# Editing a helical minibinder against YtxJ

The surface that this binder covered on YtxJ, a bacillithiol system redox-active protein from Flavobacteriales, consisted mainly of an exposed helix and a neighbouring loop. The helix offered a hydrophobic strip with a serine at one end and basic side chains along its edge, while the loop presented histidines and an aspartate. The 70-residue minibinder laid two helices across this patch.

Target sequence: MNWKHLTSLADLDKAISASDLGTVVLFKHSTRCSVSRIALKMFEQGWDDSLNDVTAYYLDLLENRPVSAAIGEKLNIEHQSPQMLILKNGHVTHHANHHAIDVNTVKNYL

Starting binder sequence: SREARIRMVRPALRVYLEVLRELRAEVREELREAGPGSGRGRRIRAAARAERRAMLTFFPKMVPWLLRNQ

Computed backbone of the complex, before any changes:
Amino acid sequence: MNWKHLTSLADLDKAISASDLGTVVLFKHSTRCSVSRIALKMFEQGWDDSLNDVTAYYLDLLENRPVSAAIGEKLNIEHQSPQMLILKNGHVTHHANHHAIDVNTVKNYL
Amino acid sequence: SREARIRMVRPALRVYLEVLRELRAEVREELREAGPGSGRGRRIRAAARAERRAMLTFFPKMVPWLLRNQ
């Protein structure tokens, strides 16, 4: 799968705008957290061709704290790590945290 | 069958062991850079123990996660 990276507030605005055109996924990852590494690897392994039209954004939480804060504020979501958000039409239609993250859930929001 | 059950959990177990291996390697490198007996070295070892405990707590939750991905 091909991650786009969220490293600025402009990137976040672009991701939100892109959700008007199709399903967008934001994956918030803590690189030093073991649970987050497991969640990310499992998510990547389950990403198949049925999701080719989904735009996936990766957020490194340790390197981009202002972007993480902006997600909470702009999308009205309580921060968790790891966290997956599914966006459509500029709002969060689903979120999942920790062991609840499941790449197959994205297939329900295409 | 037992073989089918083992196949269903094997990807989650492989990921788990892979992360353990990665973290072990990273801790080893950080300790080498910090120097033996250093205060930073003690903090690195404590953090590594905490992460290992978190992974042990997380492991039982991986089975339902794998089954959901069937």

On the binder's first helix, A12, V15 and V19 covered the strip around target I38 and M42, while E22 and E26 met the basic edge formed by target R37 and K41. The second helix ran from binder E51, at target S34, toward the loop around target H99.

All structures and outcomes here were computed by a prediction model, and real binding may differ. Each round edited the current lead, meaning the best design up to that point, and was judged against it.

## 1. N69→Q

Binder N69, near the end of the second helix, only grazed target D102, V103 and N104. Lengthening it to glutamine was predicted to be harmless but no real help, and the edit was not kept.

Q69 rested against target M42 and D102 and formed a hydrogen bond to D102. Such contacts at a chain end, probably mobile and exposed to water, may be worth little.

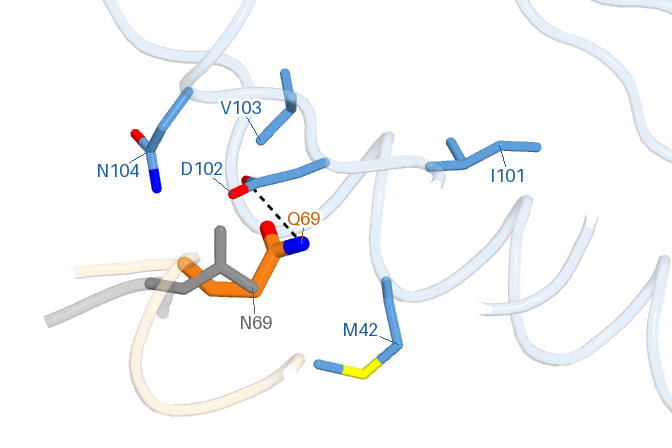
Binder N69→Q, with the old side chain in gray, the new one in orange, and target M42, I101, D102, V103 and N104 in blue. Here and below, any dashes link polar atoms that lie close in one sampled model; the text counts only contacts that most of the models share.

## 2. E51→Y

Binder E51, on the second helix, hydrogen-bonded to both the side chain and the backbone of target S34. With tyrosine in its place, computed binding went down sharply, and the starting design remained the lead.

The model could not place this variant with confidence. A carboxylate suits the backbone NH and serine hydroxyl near the start of a helix, and a bulky phenol probably could not reproduce that arrangement.

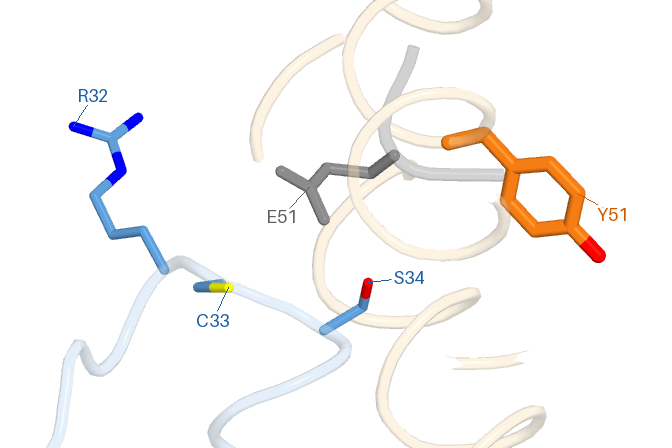
Binder E51→Y, laid onto the earlier design's pose, beside target R32, C33 and S34.

## 3. V15→E

Glutamate replaced binder V15, which sat on the first helix against target I38, K41 and M42. The variant scored far below the current lead and was dropped.

No reliable bound arrangement emerged. Although target K41 offered a positive charge nearby, the likely cost was pushing a carboxylate into a snug, largely hydrophobic site.

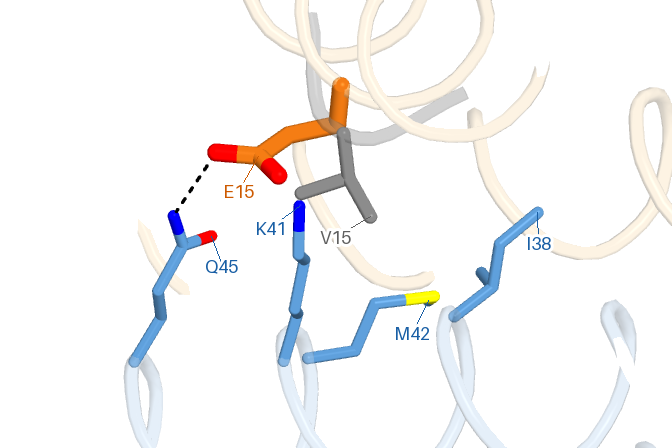
Binder V15→E with target I38, K41, M42 and Q45.

## 4. W65→H

Binder W65, late in the second helix, leaned on target I38 and A39. With histidine there, the design was predicted to bind more tightly, and it became the current lead.

H65 lay against target H99 and A100, and binder F58 gained a contact with target H98. The smaller, more polar ring may have let this end of the helix settle against the target's loop.

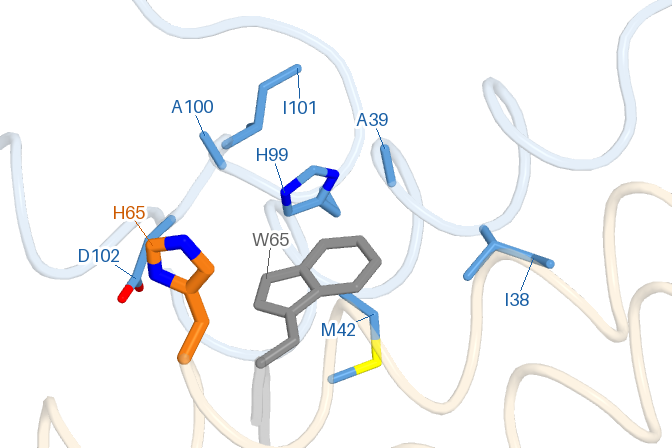
Binder W65→H among target I38, A39, M42 and the loop from H99 to D102.

## 5. L66→R

Binder L66, next along the helix, just brushed target M42. Arginine there left computed binding about where it was, so the lead kept its leucine.

R66 found no lasting partner. Binder H65 lost its contacts with target H99 and A100, and binder N69 lost a hydrogen bond to target D102. The contacts did not explain why these losses cost so little.

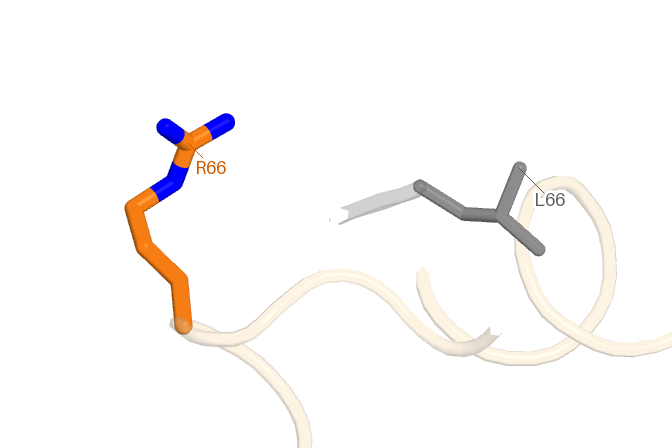
Binder L66→R, with the old binder laid onto the new pose and no target residue near enough to draw.

## 6. R43→E and L56→P

Binder R43 became glutamate and L56 became proline, both at second-helix positions without steady contact with the target. By the model, the result was much less likely to bind, and it was set aside.

Neither new residue engaged the target, though binder L23 gained contacts with target S34 and R37. Proline was the natural suspect, since it lacks the backbone NH that a helix needs, but this round did not separate the edits.

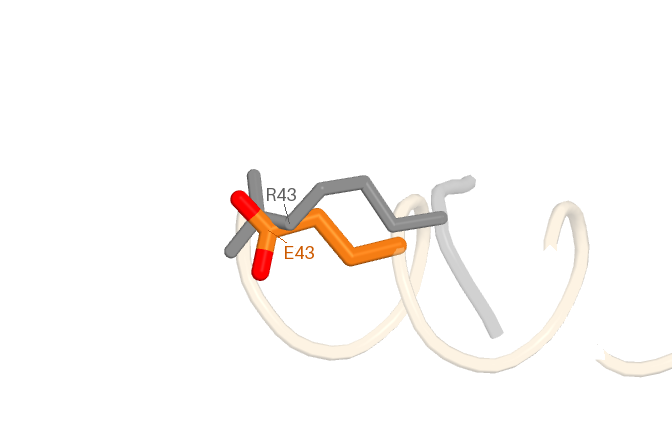
Binder R43→E, with no target residue close enough to be shown.

## 7. K61→E

Binder K61, on the second helix, lay against target H99. Reversing its charge with glutamate was predicted to be harmful, and lysine stayed.

E61 scarcely reached H99. The shorter side chain probably offered the ring less surface, and the negative charge may also have suited this loop less well.

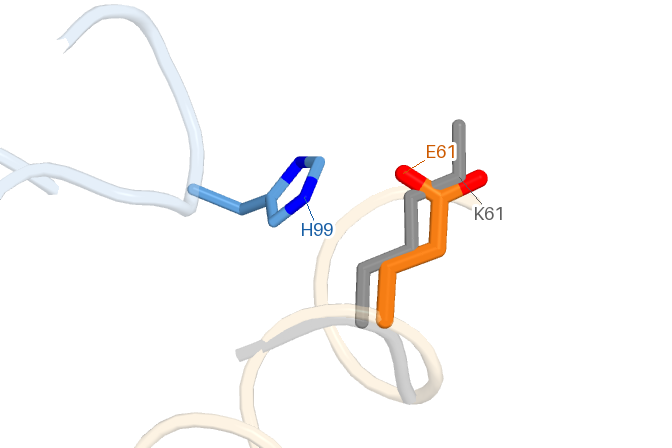
Binder K61→E beside target H99.

## 8. K61→R and H65→W

This round put arginine at binder K61, which touched target H99, and restored tryptophan at binder H65, which touched target H99 and A100. The pair scored far below the current lead and was discarded.

W65 contacted target I38, A39 and H99 and hydrogen-bonded to the backbone of H99 and I101, while R61 had no stable partner. Binder F58 lost target H98 and H99, and binder A12 lost target M42. The drop exceeded the gain in round 4, suggesting that arginine added a cost beyond that of restoring tryptophan.

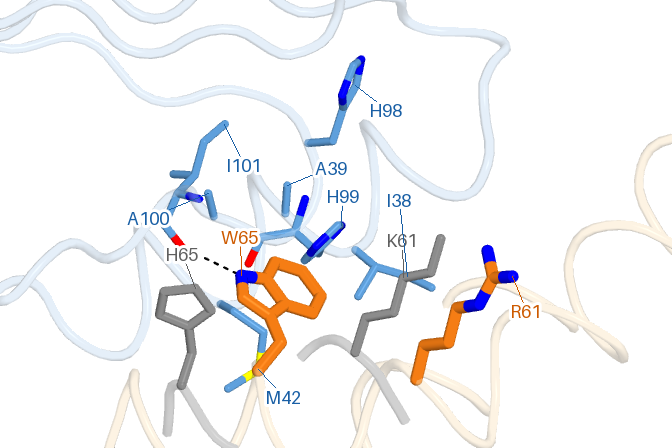
Binder H65→W and K61→R with target I38, A39, M42 and H98 through I101.

## 9. V15→M

Binder V15, nestled among target I38, K41 and M42, was changed this time to methionine. Computed binding fell steeply, and valine was retained.

M15 touched the same residues, and binder E30 gained a salt bridge to target R32. However, binder A12, E18 and F58 lost their packing against target M42, K41 and I38, respectively. The longer side chain may have propped the surfaces apart. Taken with round 3, this suggested a site that needed compactness as well as hydrophobicity.

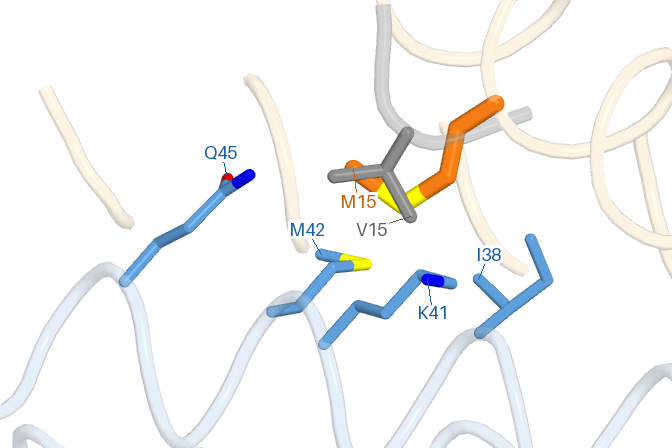
Binder V15→M with target I38, K41, M42 and Q45.

## 10. K61→L

Leucine took the place of binder K61, the lysine resting on target H99. The model rated this variant far less likely to bind, and the lead was unchanged.

Its placement on the target was too uncertain for contacts to be read. With glutamate and arginine also in view, lysine's particular mix of reach, slenderness and charge seemed to suit the position.

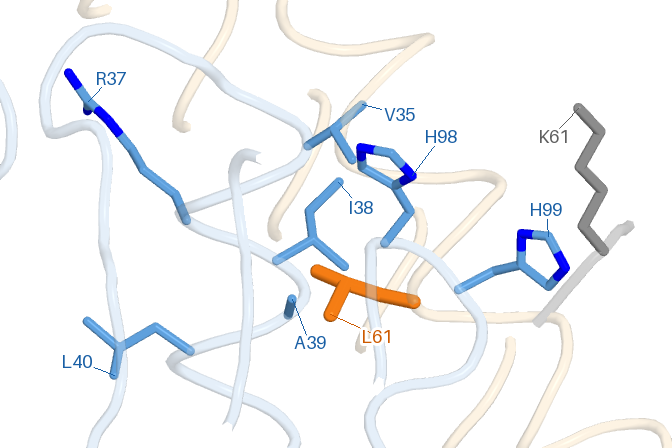
Binder K61→L, laid onto the earlier design's pose, with target V35, R37 through L40, H98 and H99.

## 11. E51→I

Binder E51, packed against target S34 and hydrogen-bonded to it, was exchanged for isoleucine. The variant was predicted to bind much more weakly and went no further.

As with tyrosine, no trustworthy complex appeared. Isoleucine's side chain cannot accept hydrogen bonds, so both results pointed to the glutamate as an anchor that helped position the binder.

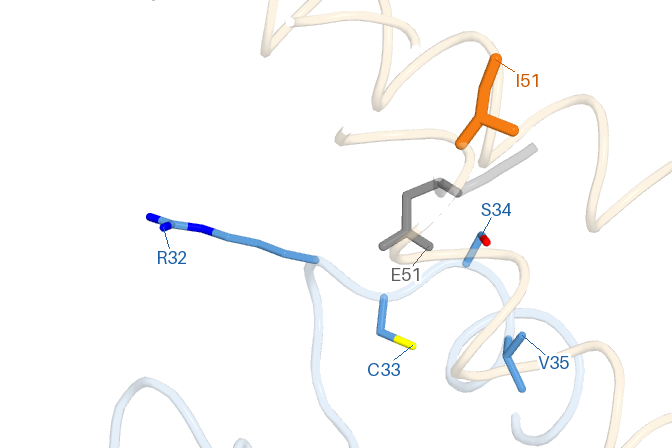
Binder E51→I, laid onto the earlier design's pose, near target R32, C33, S34 and V35.

## 12. T57→R

Binder T57, on the second helix, had no regular partner on the target. An arginine there scored level with the current lead and was not adopted.

R57 also stayed clear of the target. The position presumably faced solvent, where a long charged side chain is easily accommodated.

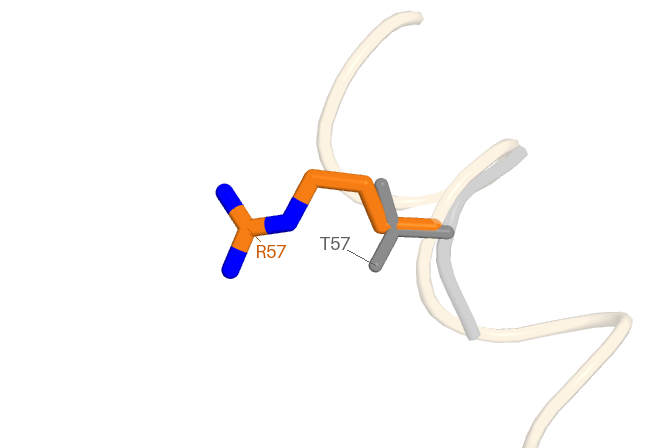
Binder T57→R, with no target residue within drawing distance.

## 13. A54→W

Binder A54, on the second helix, made only glancing contact with target V35. Enlarging it to tryptophan was predicted to be very harmful, so alanine remained.

W54 did pack against V35, but binder M55 lost target I38 and binder F58 lost target H98. The large ring probably made its contact by displacing its neighbours.

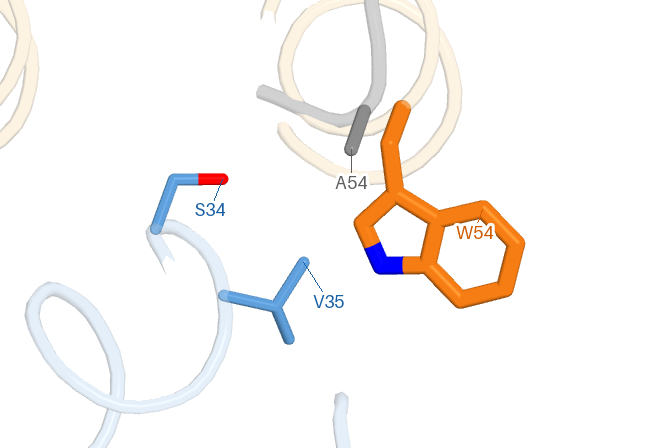
Binder A54→W next to target S34 and V35.

## 14. Y16→F and R43→E

Binder Y16, on the first helix against target I38, became phenylalanine, while binder R43, away from the interface, became glutamate. Computed binding went up, and both edits entered the current lead.

F16 only skimmed I38, and E43 remained out of contact, so the interface offered no clear explanation. Removing a hydroxyl might have improved the binder's own packing, or glutamate might have eased repulsion in an arginine-rich stretch, but neither edit could be credited alone. The result did strengthen the suspicion against proline in round 6.

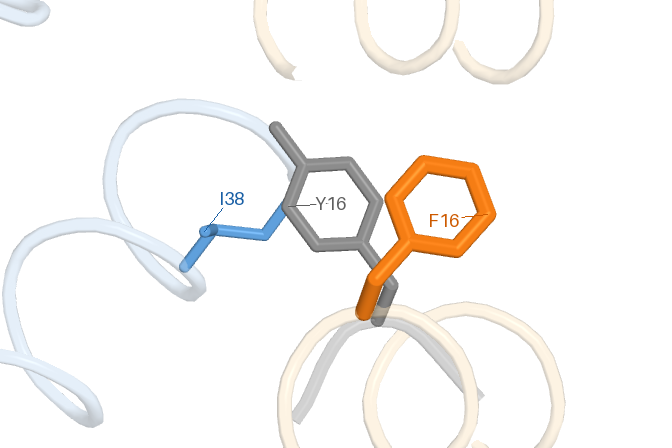
Binder Y16→F beside target I38.

## 15. P11→N

Binder P11, within the first helix, lightly touched target M42 and Q45. With asparagine there, the design scored far above the current lead and replaced it.

N11 touched the same residues just as lightly, so new contacts did not account for the gain. Removing proline restores a backbone NH, which plausibly steadied the helix carrying binder A12 and V15.

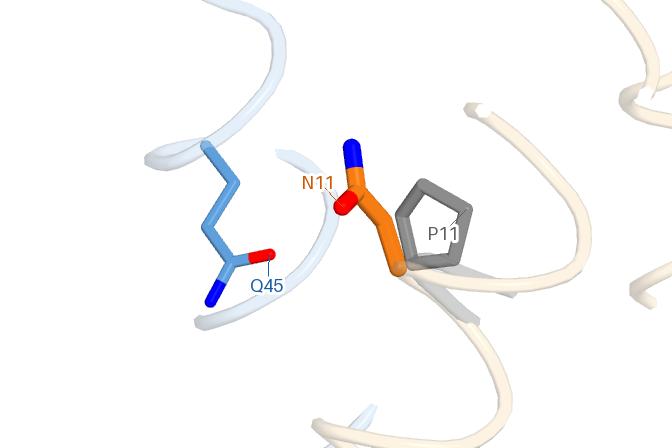
Binder P11→N near target Q45.

## 16. K61→L and L66→R

Two earlier edits returned together: leucine for binder K61, which lay on target H99, and arginine for binder L66, which by now rested on target D102. The combination was predicted to bind more weakly and was not carried forward.

L61 kept contact with H99, while R66 packed against D102 and hydrogen-bonded to the backbone of target I101. Rounds 5 and 10 made the loss of lysine the likelier cause, although they tested an earlier lead.

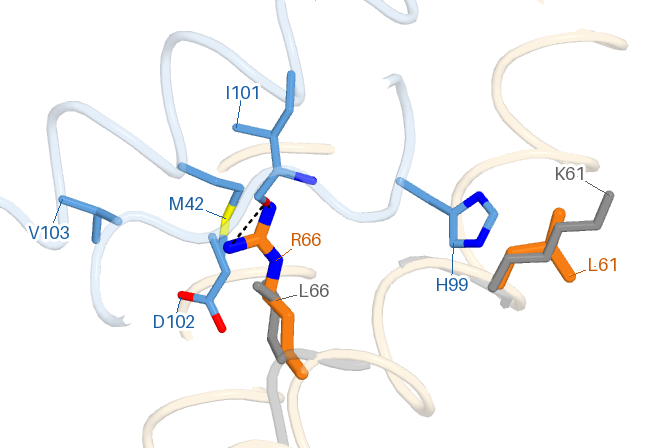
Binder L66→R and K61→L with target M42, H99, I101, D102 and V103.

## 17. L23→F and L66→R

Binder L23, on the first helix and just within reach of target S34, became phenylalanine, and binder L66, against target D102, again became arginine. Computed binding dropped a long way, leaving the lead as it was.

F23 still only grazed S34, and R66 still lay on D102, so the contacts gave no explanation. The aromatic ring may have crowded the binder's own helices, but arginine could have contributed too.

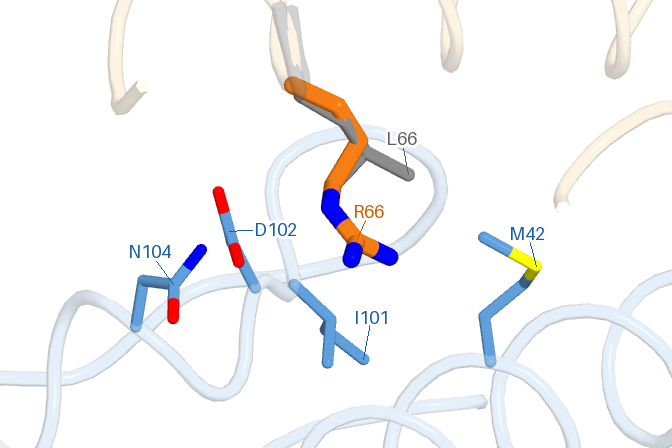
Binder L66→R with target M42, I101, D102 and N104.

## 18. E18→D

Binder E18, on the first helix, packed against target K41 and formed a salt bridge with it. Shortened to aspartate, it gave a design about as likely to bind, by the model, and glutamate stayed.

D18 no longer held any contact with the target. The bridge appeared dispensable, perhaps because binder E22 also paired with target K41.

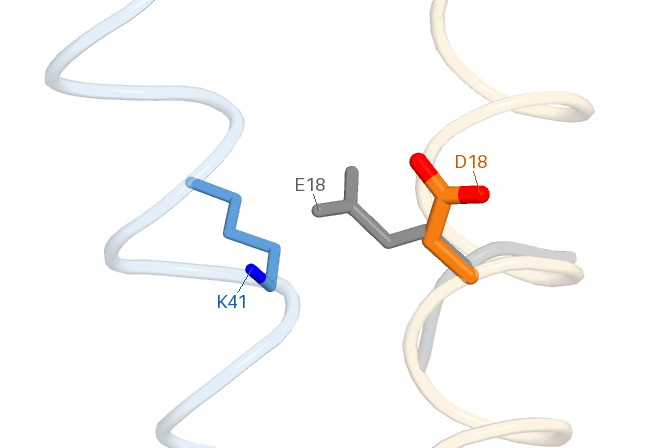
Binder E18→D beside target K41.

## The final design and what the target favors

The best design was the lead from round 15, carrying P11→N, Y16→F, R43→E and W65→H. It was predicted to bind far more tightly than the starting design, with a confidently modelled interface.

Final binder sequence: SREARIRMVRNALRVFLEVLRELRAEVREELREAGPGSGRGREIRAAARAERRAMLTFFPKMVPHLLRNQ

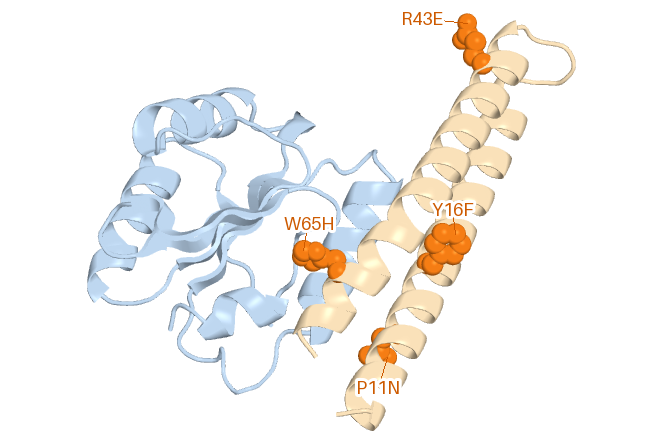
The final complex, with the target in pale blue, the binder in pale orange and the side chains that differ from the start as orange spheres.

The predictions favored a close-fitting hydrophobic face over target V35, I38 and M42, supplied by binder A12, V15, V19, M55, F58 and M62. Compact valine was preferred at binder position 15, and glutamate at position 51 to hydrogen-bond with target S34. Binder E18, E22 and E26 complemented target R37 and K41, though the E18 bridge was expendable and the other glutamates in that group were never varied. At the target's loop, the model preferred binder K61 against H99 and binder H65 against A100, with binder L66 and N69 meeting target D102.

The predictions argued against added length or charge at binder position 15, a bulky ring at 54, and replacing E51 or K61. They also appeared to favor helices free of internal proline. New contacts often brought no benefit, and the largest computed gain came from replacing a proline that hardly touched the target.